A tyrosine on a long helix sat at the centre of the binding site on this HEPN domain-containing protein from Candidatus Bathyarchaeota archaeon, facing a 69-residue minibinder. All structures and effects here were computed by comparing predicted interfaces, and none was measured.

Target: MSNDKIVIKTKHGELSLEQLAEAQHGMAHLMKEVGERYHVLYYAARALNWKLAQYQLNQVIALFRIGATLRPKFTEDLNGFIKMHFHPMSEAIRAQDFTKNMDTPSSISCSQKTHPRCTT

Starting binder: MSFKDEMKKLIENIKSEEEFFEAFMELAGYMSPIIFSAGKEGSPEDVKEMEEALELERELVEKYDEQFN

This is the structural model for those sequences.
């Protein structure tokens, strides 16, 4: 019991918990990567490349789950966002049915007609 | 005031990580219902809104890097 330091064995050697924590990406890096993948997701949809869109969406979900693990004060918000937005988006790709993604805000009577997404 | 104008003011006045996170989630939530329809069917308005939101997201990340890194 002379060494209280916890170490994690990796394929390249041992890391302390302190070293592992220091190597973790910050929130800005995680948010930057999410933004880049949203950009690719948009262009995948433009190209009708739904396999690429699903891959990028899965990576965004993984990034949100990492954030929910590493930043406890954001856990509920990030997990809730996955369920509210990313799961329906993944289902739309799987079903090849995007009417739900387009239909809800624009096909329902929109009380905020000045909102950019509300078109008649 | 447009969504773009509101988000620019919000980003300019961010003072905490919590406000930054809220702004990021607001942008992500704005984009998620339109991202596939803007990509697939591409009405000019939806395309404009999507591209403006992506630009705002870039500005937000740059602001965070300046302020918290």

That tyrosine, target Y38, met binder M31, I35 and L54. To one side, binder F21, F24 and M25 covered a hydrophobic patch around target M31, F64 and L78. To the other, binder F36 and K40 reached target W50. Each variant was built on the template, meaning the best design up to that point.

## Variant 1: E18→M, F24→E

The E18→M, F24→E variant's predicted affinity stayed about level with the template's. On binder helix 2, position 18 traded a salt bridge to target K73 for packing against F74. Glutamate at 24 still touched target M31 but left V34 and F64. New contacts elsewhere may have compensated. Neither substitution was kept.

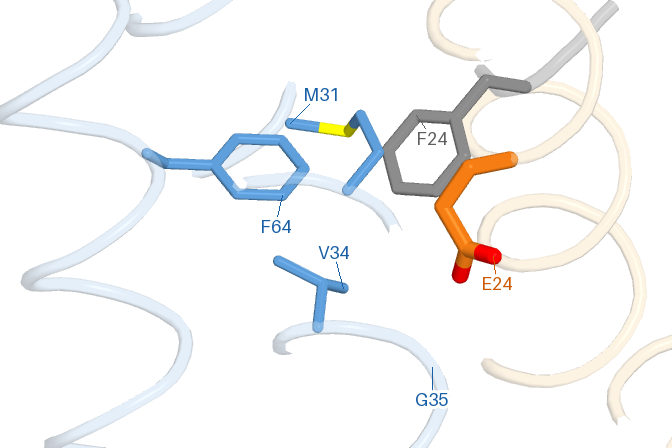
F24→E beside target M31, V34, G35 and F64, with the old side chain gray, the new one orange and target residues blue. Each close-up shows one of several predicted models, with close polar atoms joined by dashes; only those that persist from model to model count as bonds in the text.

## Variant 2: I35→K, L54→I

Consider I35→K with L54→I, which lowered the predicted affinity. On binder helix 3, I35 had nestled against target Y38, L41 and Y42, whereas lysine found no stable partner. On helix 4, I54 retained target H39 but lost Y38, and the binder shifted. A charge probably suited this hydrophobic surface poorly, though either substitution could have been responsible.

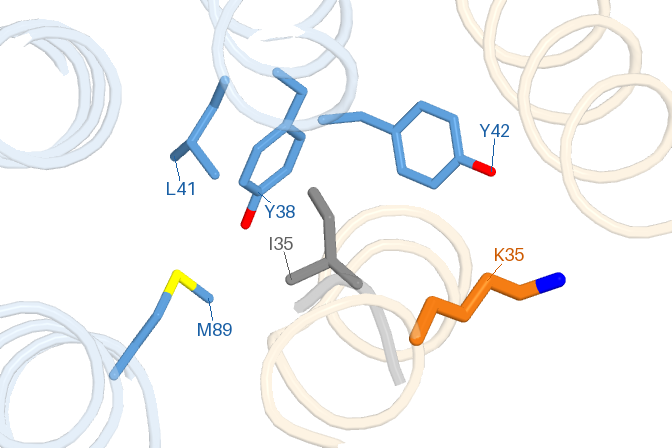
I35→K among target Y38, L41, Y42 and M89.

## Variant 3: E17→W, L54→Y

The E17→W, L54→Y variant was predicted to bind less tightly. Tryptophan rested on target M27, R71 and F74, which glutamate had only grazed. Tyrosine added contact with target Y42 and a hydrogen bond to Y38's backbone. However, binder F24 lost target F64 and binder I35 lost Y38, so the larger rings may have disturbed existing packing.

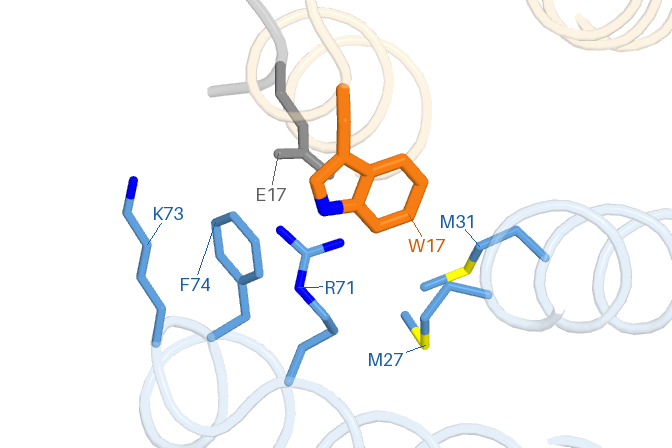
E17→W near target M27, M31, R71, K73 and F74.

## Variant 4: V47→I

Next came V47→I, with essentially no predicted effect on binding. Both side chains merely brushed target Y42 from binder helix 4, so the extra carbon apparently had little to offer. Valine stayed.

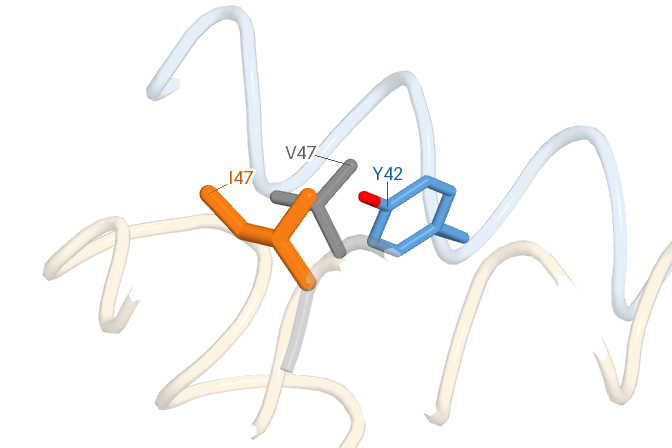
V47→I beside target Y42.

## Variant 5: E17→D, K40→M

With E17→D and K40→M, the binder was expected to bind more strongly, and it became the template. In a shifted pose, the shorter D17 lay against target G26 and hydrogen-bonded to the backbone of M27 and A28. Aspartate is well suited to capping the start of a helix this way. Binder M40 kept lysine's contacts with target L48 and W50, now without a charge, and touched Q96 instead of F98. The two contributions could not be separated.

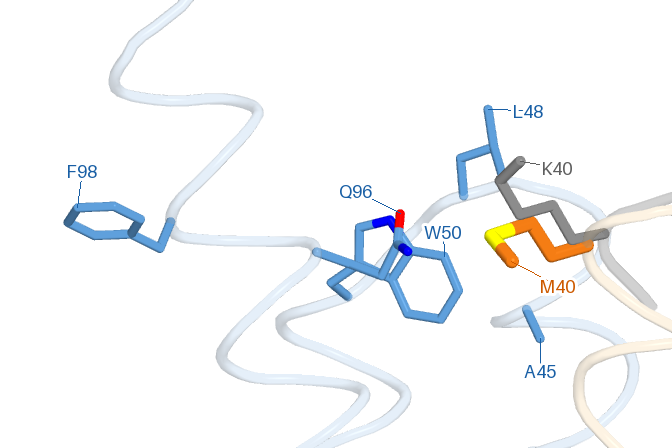
K40→M among target A45, L48, W50, Q96 and F98.

## Variant 6: F21→M, E57→L

The F21→M, E57→L variant's predicted affinity sank below the new template's. M21 met the same target residues as phenylalanine (M27, M31, F74 and L78), and L57 stayed against target G35. The binder moved, however, and its D17 lost the backbone bonds, which may explain the drop.

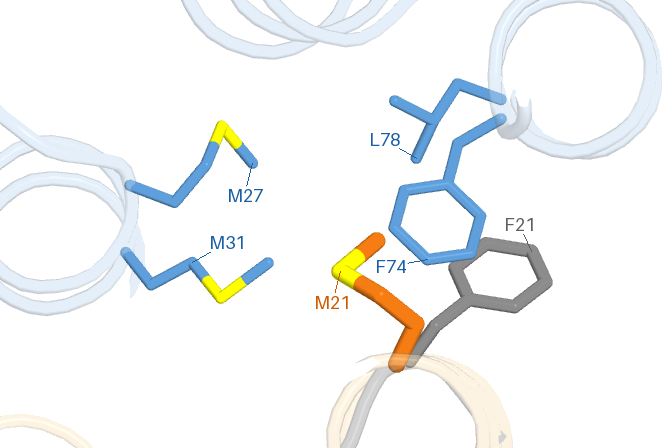
F21→M against target M27, M31, F74 and L78, with the old binder overlaid on the new pose.

## Variant 7: E18→A, I35→Y

Take E18→A with I35→Y, which sharply lowered the computed affinity. Alanine gave up salt bridges to target R71 and K73, plus contact with F74. Tyrosine kept isoleucine's partners and added target M89 and a bond to Y42's backbone. The pose changed and binder D17 let go, so the losses on helix 2 plausibly outweighed those gains.

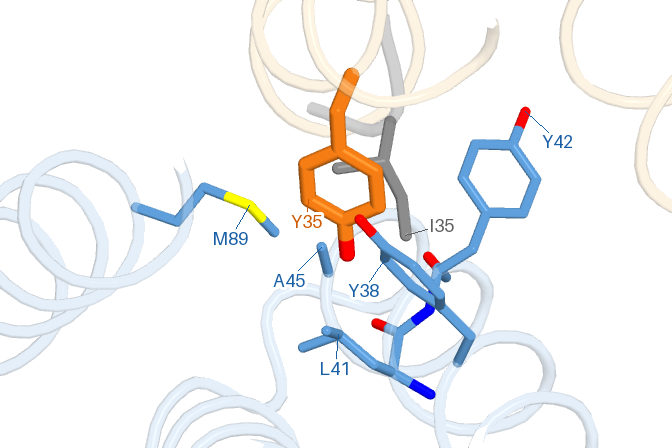
I35→Y among target Y38, L41, Y42, A45 and M89.

## Variant 8: D17→Y, F20→Y

The D17→Y, F20→Y variant was modelled as binding far less tightly. Y17 leaned on target M27 and R71 without reproducing aspartate's backbone bonds. Y20 left target A28 and only skimmed M31. Aromatic packing seemed a poor replacement for the cap, although position 20 may have shared the blame.

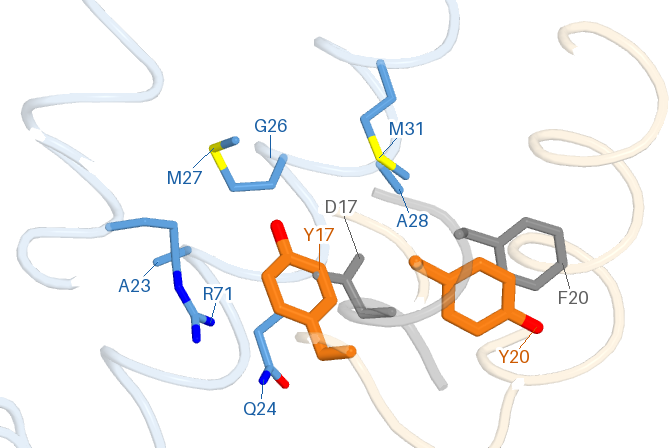
D17→Y and F20→Y near target G26, M27, A28, M31 and R71.

## Variant 9: F20→I

For F20→I alone, the prediction was reduced binding. Phenylalanine had rested on target A28, while isoleucine hardly reached M31. Binder D17 also lost its backbone bonds, suggesting that the ring helped seat this end of helix 2.

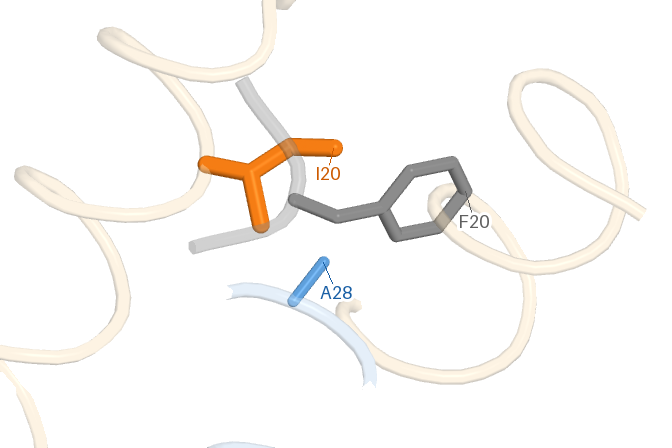
F20→I beside target A28.

## Variant 10: D17→V, A38→S

Given D17→V and A38→S, the binder was expected to bind much less strongly. Valine touched target M27, but its side chain could not accept hydrogen bonds. Binder position 38 only grazed target Y42 before and after, making the missing cap the likelier cause.

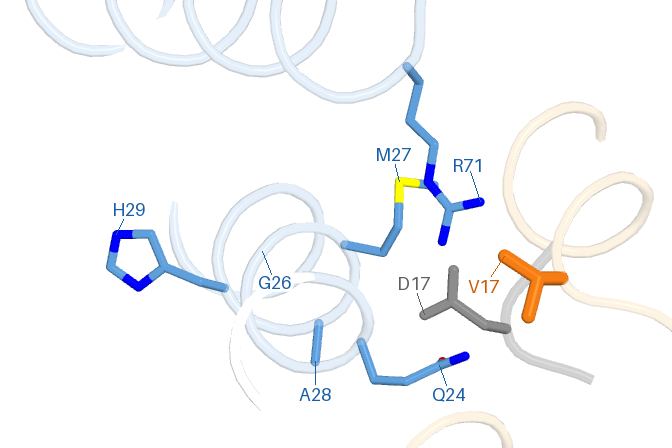
D17→V near target Q24, G26, M27, A28, H29 and R71.

## Variant 11: V47→R

The V47→R variant's predicted affinity rose above the template's, and arginine was carried forward. Where valine had skimmed target Y42, arginine lay against target R46, and binder P33 gained contact with target H85. Arginines can stack despite their like charges, so a reach that valine and isoleucine lacked may have outweighed the repulsion.

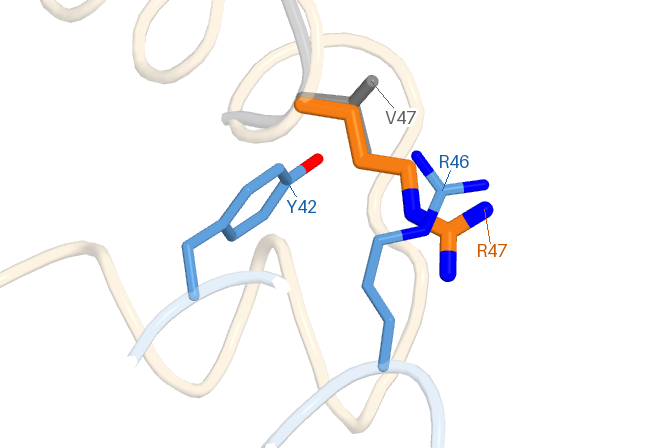
V47→R beside target Y42 and R46.

## Variant 12: M31→L, S32→N

Consider binder M31→L with S32→N: the predicted affinity fell. Leucine remained on target Y38. Asparagine kept serine's hydrogen bond to Y38, added one to target H85 and reached M89. Binder D17 lost its cap, however, perhaps costing more than the local gains were worth.

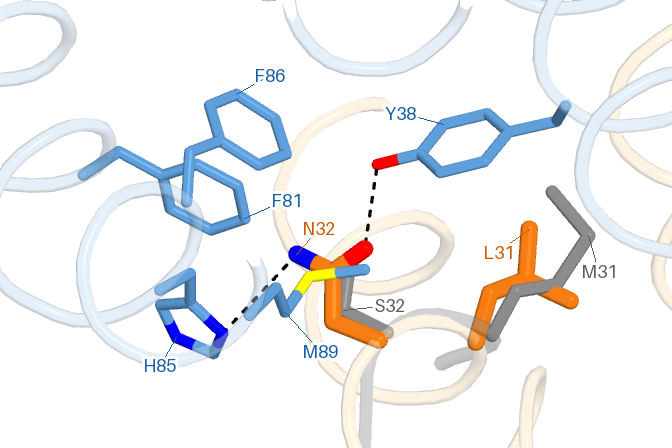
S32→N and M31→L among target Y38, F81, H85, F86 and M89.

## Variant 13: F20→I, R58→Y

The F20→I, R58→Y variant was predicted to bind less tightly. Neither side chain at 58 engaged the target consistently. Position 20 exchanged target A28 for M31, and binder D17 again lost its backbone bonds, echoing F20→I alone.

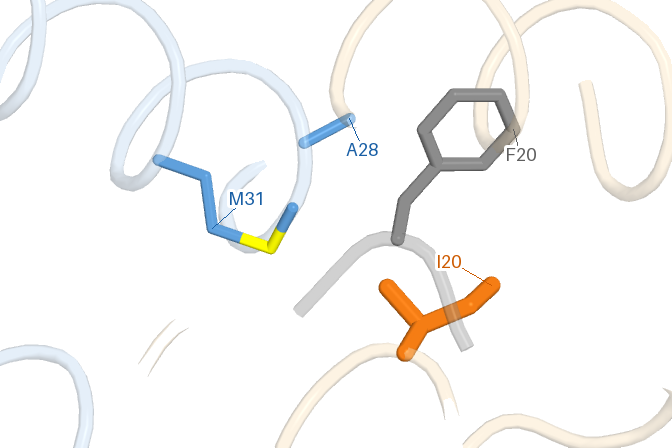
F20→I near target A28 and M31.

## Variant 14: S32→T, A38→W

Then came S32→T with A38→W, which left predicted binding about the same. Threonine preserved serine's contacts with target Y38 and H85. Unlike alanine, tryptophan spread across target A45, W50, M89, A92, I93 and Q96. The binder shifted and lost the D17 cap, possibly cancelling that benefit. The template was unchanged.

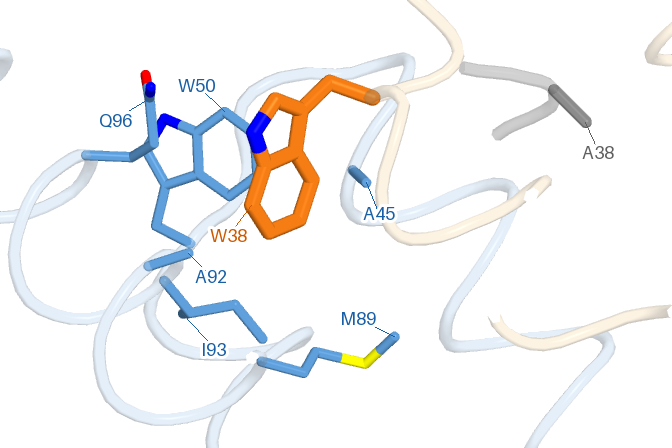
A38→W among target A45, W50, M89, A92, I93 and Q96, with the old binder overlaid on the new pose.

## Variant 15: M25→F, V61→A

With M25→F and V61→A, the binder was expected to bind more strongly, and both were kept. Methionine had touched target M31, F64, L78 and F81, whereas phenylalanine lay against D77 and F81. A61 retained valine's contact with target K32. Binder F20 gained target M31 and binder F24 gained V34. Aromatic pairing with F81 or better seating could explain the improvement, but neither substitution was tested alone.

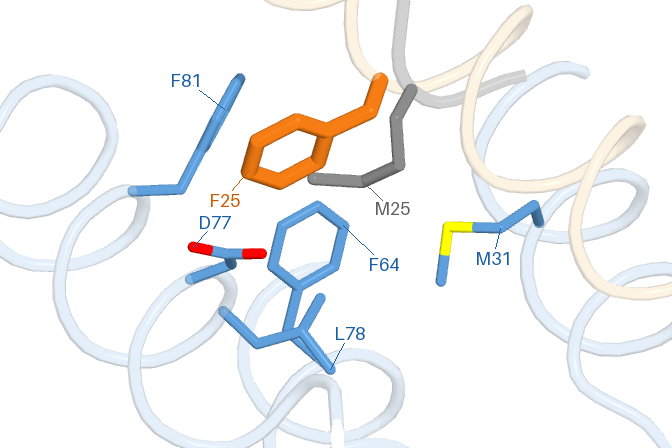
M25→F among target M31, F64, D77, L78 and F81.

## Variant 16: M31→L, P33→S

The M31→L, P33→S variant's predicted affinity sank far below the template's. Leucine still met target Y38, but serine lost proline's contact with target H85. The pose shifted, and binder D17 came away from target G26 and M27. Removing proline may have loosened the loop between helices 2 and 3, although leucine could also have contributed.

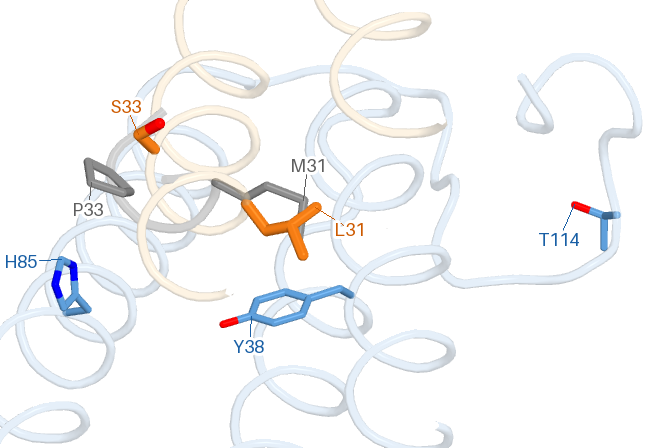
M31→L and P33→S near target Y38, H85 and T114.

## The resulting design

The best design was variant 15, carrying E17→D, M25→F, K40→M, V47→R and V61→A. Its predicted binding was far better than the starting binder's, and its interface was modelled with confidence.

Final binder: MSFKDEMKKLIENIKSDEEFFEAFFELAGYMSPIIFSAGMEGSPEDRKEMEEALELERELAEKYDEQFN

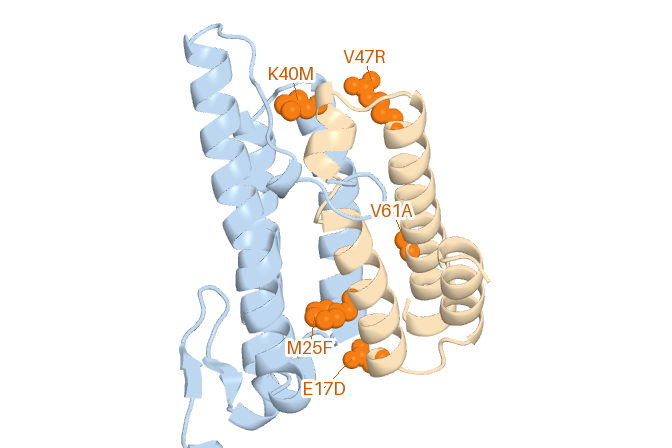
The final complex, with the target pale blue, the binder pale orange and the substituted side chains as orange spheres.

The predictions favored a broad hydrophobic face. Binder F20, F21 and F24 surrounded target M31, and F25 met target F81. Binder M31 and I35 lay against target Y38, which also hydrogen-bonded to binder S32. Binder P33 rested on target H85, while F36 and M40 covered target W50. On helix 4, a long arginine was favored at 47, and alanine sufficed at 61.

At the edge, the predictions favored acidic side chains, with D17 capping the target backbone at M27 and A28, and E18 pairing with target R71 and K73. They disfavored isoleucine at 20 and, in paired substitutions, tyrosine or valine at 17, leucine at 31, serine at 33, and lysine or tyrosine at 35. Extra contacts were not enough in themselves: no variant that displaced the D17 cap was predicted to improve on its template.